A helical minibinder against a Bacteroidaceae Por secretion system sorting domain protein

The surface that the binder covers is a set of strands bearing tyrosine, valine, leucine and methionine side chains, bordered by more polar loops. It belongs to a Por secretion system C-terminal sorting domain-containing protein from Bacteroidaceae, and the 71-residue binder lays two helices against it. All structures and outcomes described here are predictions from computation, and none has been checked by experiment.

The target sequence is: MDKRSNKTFEFQLDTEKGVLCLSDLLINTMVYLYNDNGYLQVKELCISSSLTLELPKRGTYVLVILHPASEVVVRRIIY

The starting binder sequence is: QESKVSRLFEFFKEIIEFLIKNGSSKEQIEFAKDKIIEIIRYFLEENGEEGEEAVIFFSFFFSFLLYLYLQ

A model of the two together, with the target as the first chain:
């Protein structure tokens, strides 16, 4: 059986400040953040291994992380 | 004024186009499609039966588009 090999990015949410920190991203990772009404808040093509996102309001967000060498990540972020 | 359905359609399209343009495998793209349908269902949850019908349409439509793109 082939074992899946991938890099897993890390994220941390500062629930007091509403700051979402992404780390260990692959170069050329695309990051999307949508609010709970379906509006795009962030679209970033990352050229470094880290990205910091500010969440403007309390609420639920959807984080999408895309890189051709990794599995697609889709996460709900609750702030 | 863009409708919520139209915004979700453009979101899906943009993600799929990115994966195709960057040479993602068919398996990765199908996985992404399934995850995006889950998000669309979440955003259309308040629309009841009509929202569920839209989700089914999106799933079918985008599966067909992926078939065409991956020929």
């Amino acid at each position: 059986m082939d074992k899946r090999s991938n890099k897993t990015f890390e994220f941390q949410l500062d629930t007091e400040k509403g700051v979402l920190c992404l780390s260990d991203l692959l170069i050329n990772t695309m990051v999307y953040l949508y609010n709970d009404n379906g509006y795009l808040q962030v679209k970033e093509l990352c050229i470094s291994s880290s990205l910091t996102l500010e969440l403007p309001k309390r609420g639920t967000y959807v984080l999408v992380i895309l890189h051709p060498a990794s599995e697609v990540v889709v996460r709900r972020i609750i702030y | 004024q863009e409708s919520k359905v139209s915004r979700l359609f453009e979101f899906f399209k943009e993600i799929i186009e990115f994966l195709i343009k960057n040479g993602s495998s068919k398996e990765q793209i199908e996985f992404a499609k399934d995850k995006i349908i889950e998000i669309i269902r979440y955003f259309l949850e308040e629309n009841g039966e009509e929202g569920e019908e839209a989700v089914i349409f999106f799933s079918f439509f985008f599966s067909f588009l992926l078939y065409l793109y991956l020929q």

Each trial alters the working design, meaning the best design so far, and is compared with it.

The first trial models F11Y, which appears to enhance binding greatly. In the binder's first helix, Phe11 rests against the target's Tyr34 and Val64. Tyr11 keeps Tyr34, trades Val64 for the target's loop residues Tyr39 and Leu40, and hydrogen bonds to the Leu40 backbone. Its hydroxyl plausibly suits this boundary between strand and loop, although contacts also shift elsewhere. F11Y enters the working design.

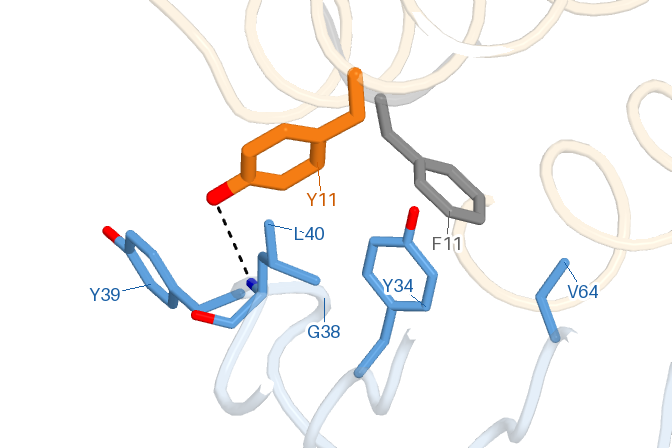
F11Y is shown near target Tyr34, Tyr39, Leu40 and Val64, with the old side chain in gray, the new one in orange and target residues in blue. In every panel, a dashed line is a polar contact in that particular model; the discussion ignores those that don't recur across predictions.

With F18Y+Q28E, the binder is predicted to hold the target far more loosely. Phe18, in the first helix, lies on the target's Met30, Leu66 and Pro68, while Gln28, in the second, hydrogen bonds to the target backbone at Pro68 and Ser70. The variant cannot be placed reliably. A hydroxyl may be unwelcome on that nonpolar patch, and glutamate cannot donate hydrogen bonds as glutamine does, but the two effects cannot be separated.

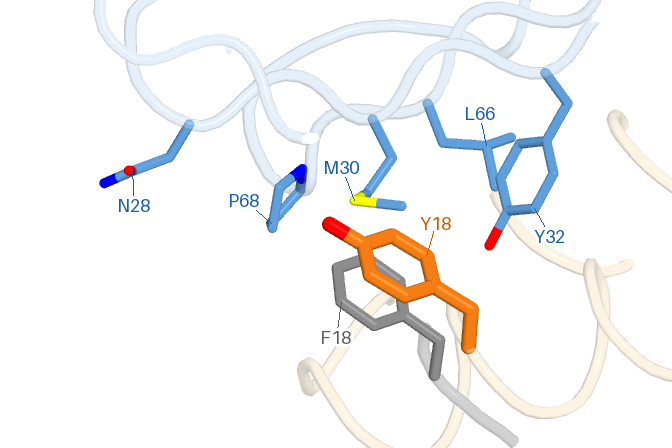
F18Y is shown near target Met30, Leu66 and Pro68.

For predicted binding, F43H is very harmful. Phe43, in the binder's second helix, covers the target's Tyr34, Gly38 and Val62, and with histidine no dependable arrangement of the complex emerges. The smaller, more polar ring is probably a poor cover for these residues.

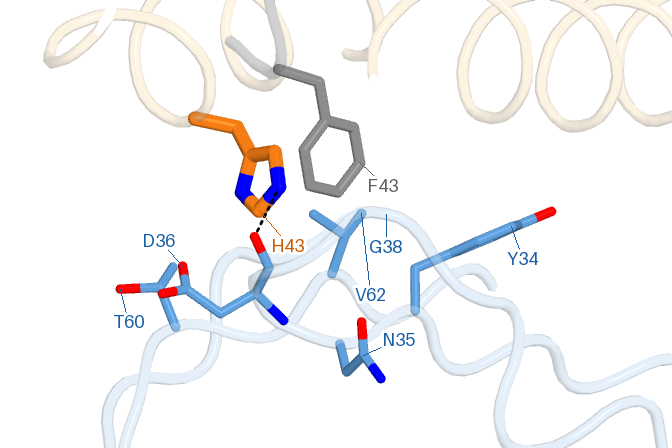
F43H is shown near target Tyr34, Gly38 and Val62.

Carrying Y11I+E27K, the binder is improved in modeled binding. Ile11 retains only the contact with target Tyr34, giving up Tyr39 and Leu40, and position 27 in the second helix makes no lasting contact as either glutamate or lysine. Elsewhere, the binder's Glu14 gains a hydrogen bond to target Tyr32, and its Glu45 a salt bridge with target Arg76. The gain may therefore be indirect, and neither replacement can be credited alone. Both are carried forward.

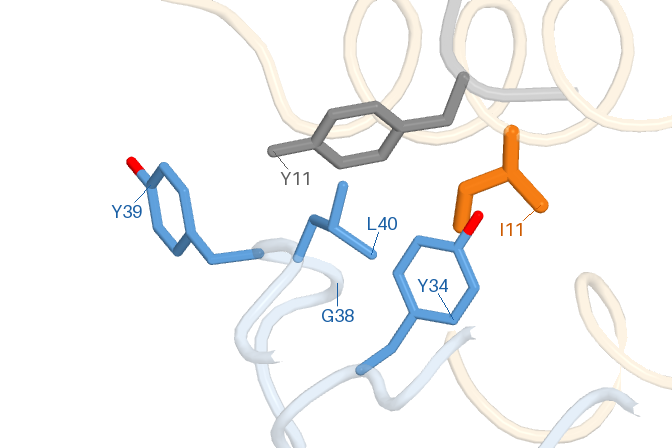
Y11I is shown near target Tyr34, Tyr39 and Leu40.

In expected binding, the F18I variant is severely impaired. The binder's Phe18 spans the target's Met30 and Leu66, and with isoleucine the position of the binder becomes uncertain. Since isoleucine is also hydrophobic, the patch seems to need the reach or flat face of the phenyl ring.

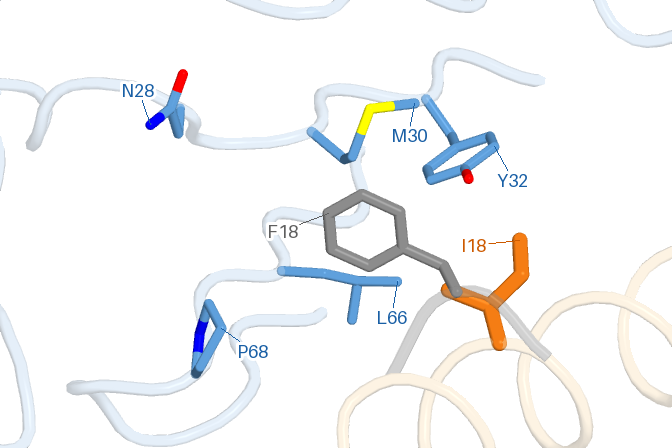
F18I is shown near target Met30 and Leu66.

The next trial models L19D, which appears to impair binding greatly. Leu19, in the binder's first helix, only grazes the target's Leu66, His67 and Val72, yet the aspartate variant has no convincing bound structure. A charge beside these mostly nonpolar groups may be costly, and leucine may also support the binder's own fold.

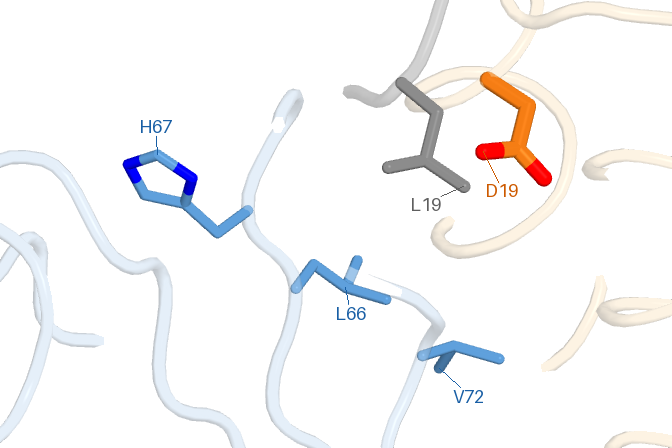
L19D is shown near target Leu66, His67 and Val72.

With R7F+I11S, the predicted grip on the target is much looser. Arg7, in the binder's first helix, lies along target Tyr39 and hydrogen bonds to it and to the Asn37 backbone, whereas Phe7 keeps only the packing. Ser11 still meets target Tyr34 and adds a hydrogen bond to it, but offers less nonpolar surface than isoleucine. The binder's Glu14 hydrogen bond and Glu45 salt bridge also disappear. Either replacement could be responsible.

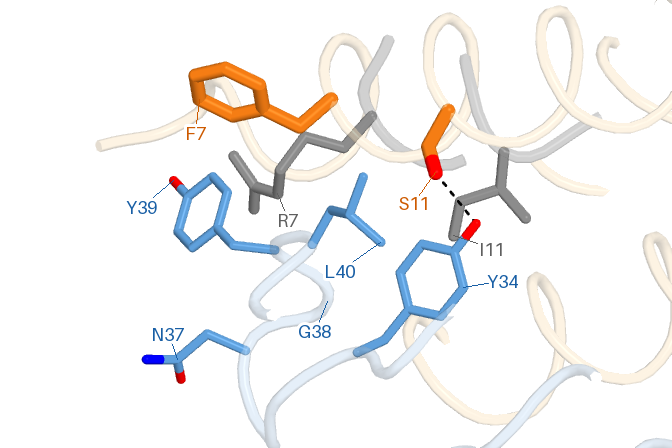
R7F+I11S is shown near target Tyr34, Asn37 and Tyr39.

For computed binding, Y42D is strongly detrimental. Tyr42, in the binder's second helix, lies against the target's Arg76. Aspartate might in principle pair with that arginine, but no trustworthy complex results, which suggests that the broad ring offers something a short acid cannot.

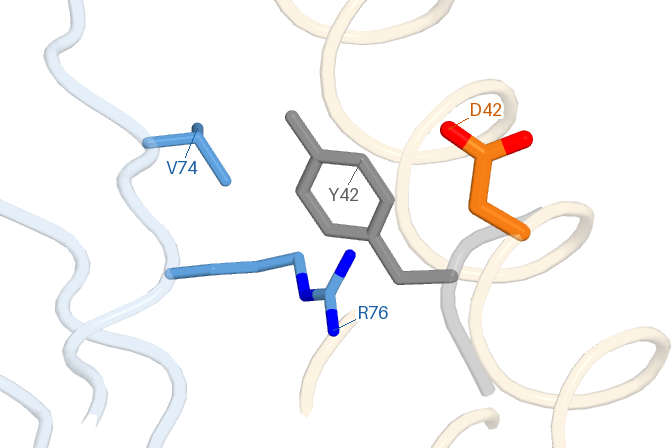
Y42D is shown near target Val74 and Arg76.

Carrying Y42K, the binder is greatly impaired in predicted binding. The same contact between tyrosine and target Arg76 is at stake, and the placement is again unresolved. Lysine could be repelled by the arginine, but since both charges fare badly, loss of the aromatic ring is the simpler inference.

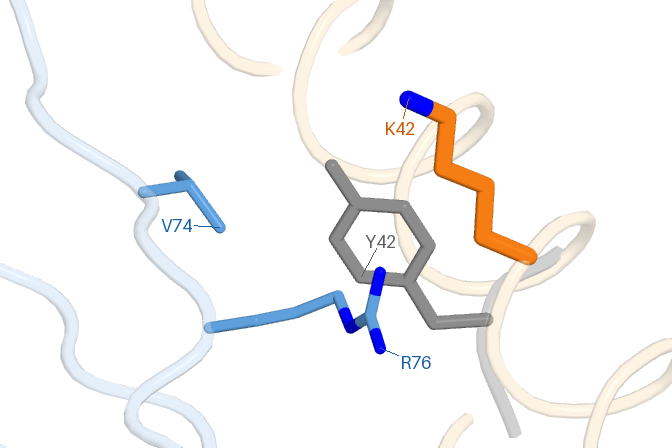
Y42K is shown near target Val74 and Arg76.

In modeled binding, the F43M variant is much weakened. The binder's Phe43 now sits against the target's Asp36, Gly38 and Val62, and methionine yields no reliable bound arrangement. Taken with histidine, this suggests that the site needs a side chain that is both aromatic and nonpolar.

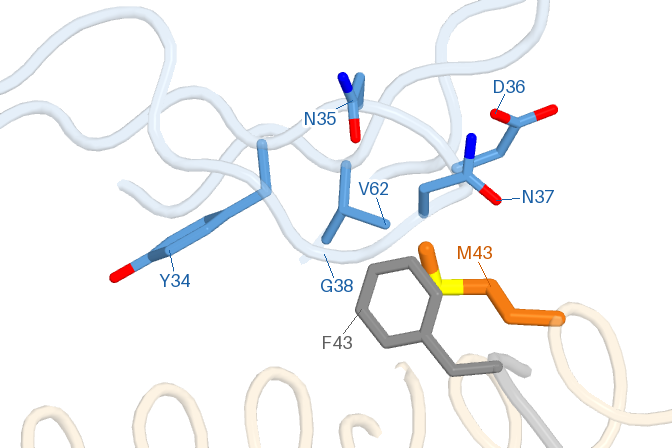
F43M is shown near target Asp36, Gly38 and Val62.

What is modeled next is I11L, and it appears to reduce binding sharply. The binder's Ile11 touches target Tyr34, while the leucine variant cannot be positioned with confidence. The contacts do not explain so large an effect from an isomer, particularly at a position that has also accommodated aromatic rings.

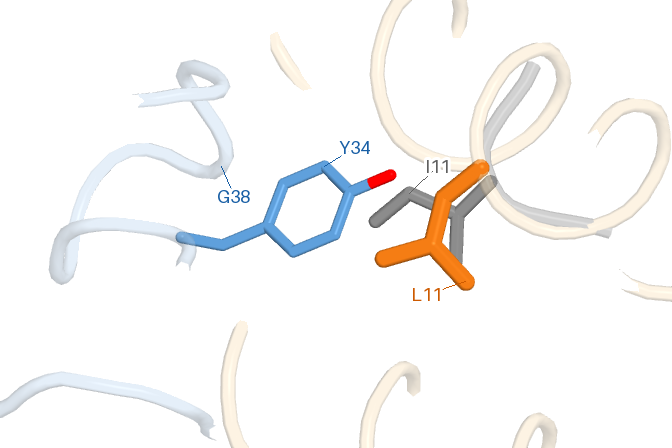
I11L is shown near target Tyr34 and Gly38.

With L19Q, the binder is expected to bind far less tightly. Where Leu19 brushes the target's Leu66, His67 and Val72, glutamine brushes only Val72, and the binder's Ile15 loses its contact with target Tyr32. Neutral glutamine fares badly just as aspartate does, so the loss of hydrophobic character probably matters beyond any effect of charge.

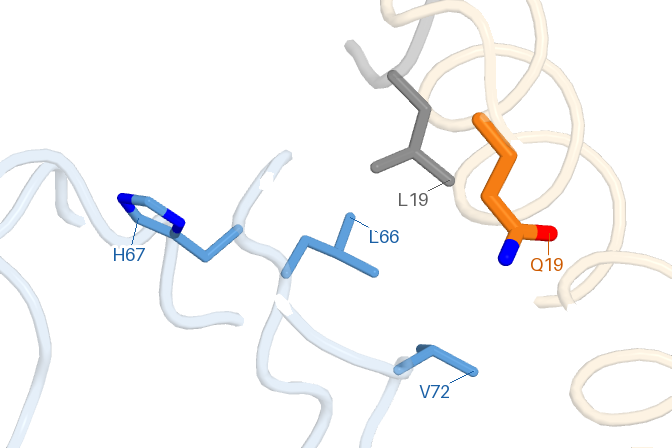
L19Q is shown near target Leu66, His67 and Val72.

For predicted binding, K35Y is highly damaging. Lys35, in the binder's second helix, lies across the target's Val72 and Val74. Tyrosine keeps these contacts and adds a hydrogen bond to target Glu71, but the binder's Phe31, Ala32 and Ile15 lose their hold on target Glu71, Val72 and Tyr32, respectively. The rigid ring may displace neighbors that a flexible chain leaves in place.

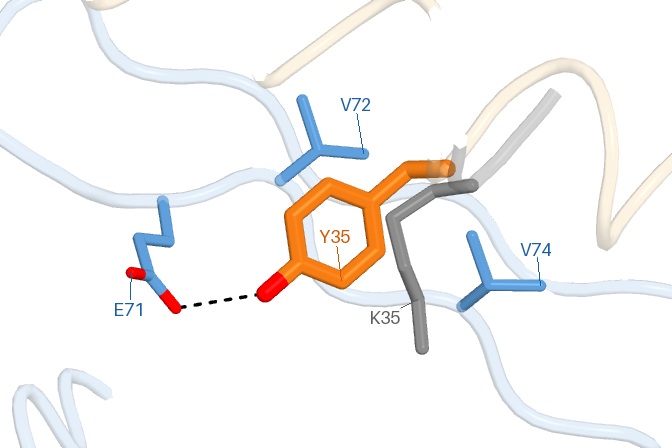
K35Y is shown near target Glu71, Val72 and Val74.

Carrying L19Y, the binder is impaired in computed binding. In place of leucine's glancing contacts, Tyr19 settles on the target's Leu66 and Val72 and hydrogen bonds to the backbone of His67, Ser70 and Val72. However, the binder's Ile15 parts from target Tyr32, and its Ala32 from target Val72. Tyrosine costs less than aspartate or glutamine, perhaps because it retains nonpolar surface, but its bulk may disturb the surrounding fit.

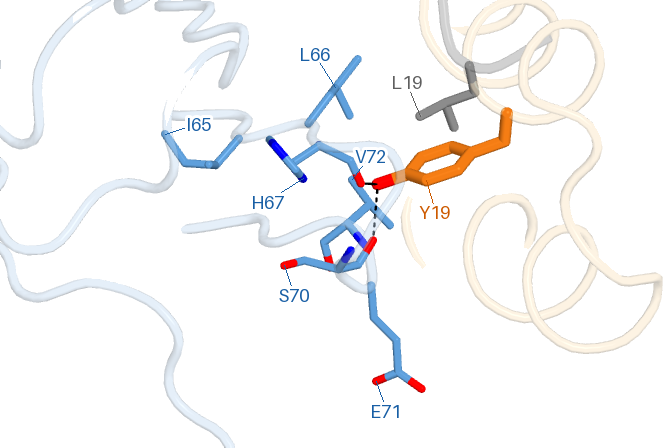
L19Y is shown near target Leu66, His67, Ser70 and Val72.

In expected binding, the E14L+A32N variant is heavily impaired. Glu14, in the binder's first helix, has a hydrogen bond to target Tyr32 and a salt bridge with target Lys43, while leucine merely rests on the tyrosine. In the second helix, Asn32 keeps alanine's contact with target Val72 and adds a hydrogen bond to its backbone, but nearby Gln28 loses its bonds to the target's Pro68 and Ser70. Lost polar contacts at either site could account for the result.

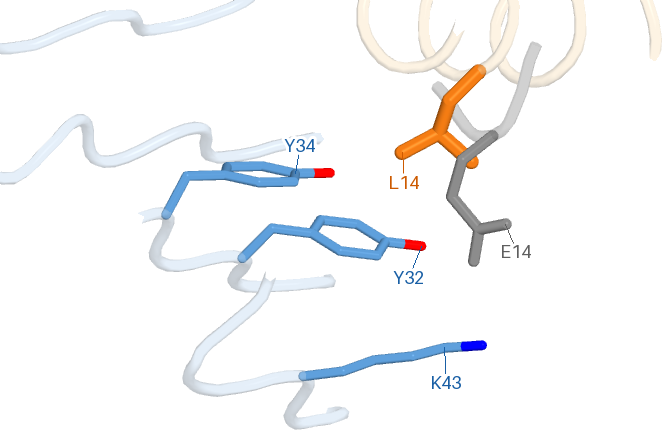
E14L is shown near target Tyr32, Tyr34 and Lys43.

This trial models E14D, which appears to enhance binding. The binder's shorter Asp14 gives up the salt bridge with target Lys43, stays against target Tyr32, now hydrogen bonding to it through its own backbone, and gains a hydrogen bond to target Tyr34. Engaging both tyrosines seems to be worth more than the salt bridge. E14D joins the working design.

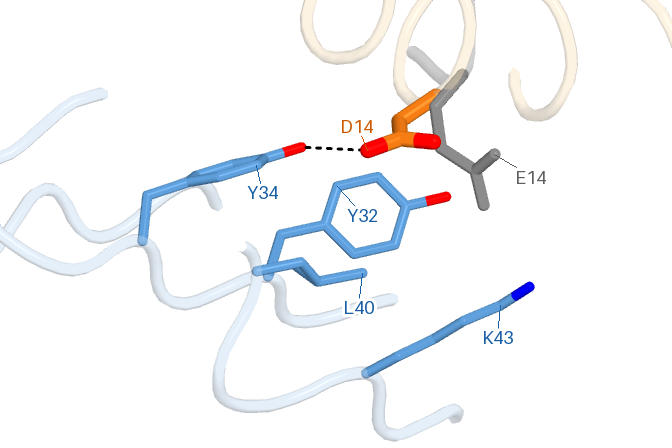
E14D is shown near target Tyr32, Tyr34 and Lys43.

With S24W, predicted binding is far looser. Ser24 lies in the loop between the binder's two contacting helices and makes only slight contact with target Pro68. The tryptophan variant has no well-defined place on the target, possibly because the large ring crowds the target's loop or distorts the binder's turn.

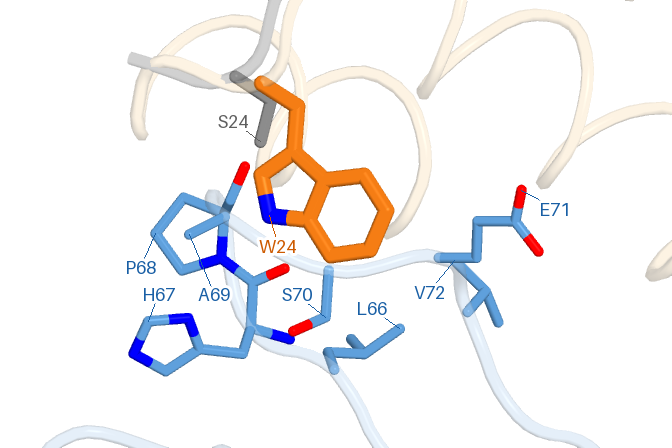
S24W is shown near target Pro68, Ala69 and Ser70, with the variant laid onto the earlier design's pose.

The best design overall is the one produced by the E14D trial. It differs from the start by F11I+E14D+E27K, having reached Ile11 by way of tyrosine. It is predicted to bind far better than the starting design, and its interface is modeled with confidence.

Its sequence is: QESKVSRLFEIFKDIIEFLIKNGSSKKQIEFAKDKIIEIIRYFLEENGEEGEEAVIFFSFFFSFLLYLYLQ

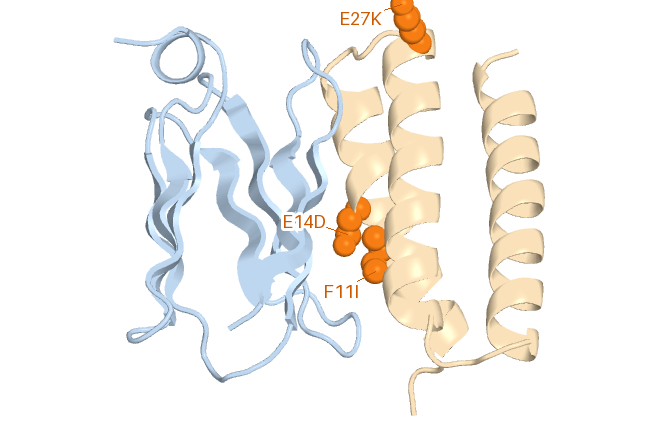
The whole final complex is shown with the target in pale blue, the binder in pale orange and the side chains that differ from the start as orange spheres.

For this target, the predictions favor nonpolar cover of the strands, with aromatic rings at particular points. These are the binder's Phe18 on target Met30 and Leu66, its Phe43 on target Val62 and the loop at Asp36 and Gly38, and its Tyr42 on target Val62 and Arg76. Between them, the binder's Ile15 and Ile39 cover the target's Val64, Leu66, Val62 and Val74, although neither is varied in these trials. The flexible Lys35 of the binder suits target Val72 and Val74, and leucine is preferred at binder position 19 despite its light contact.

Around the target's Tyr32 and Tyr34, the predictions favor a short acid at binder position 14 and isoleucine at position 11, the latter assessed together with Lys27. The best design also keeps polar links from its Arg7 to target Asn37 and Tyr39, and from its Glu45 to target Arg76. The models argue against removing the rings at binder positions 18 and 42, using histidine or methionine at 43, leucine at 11 or polar residues at 19, and placing large rings at 24 or 35. An added hydrogen bond gives no assurance of better predicted binding, especially when neighboring packing is lost along with it.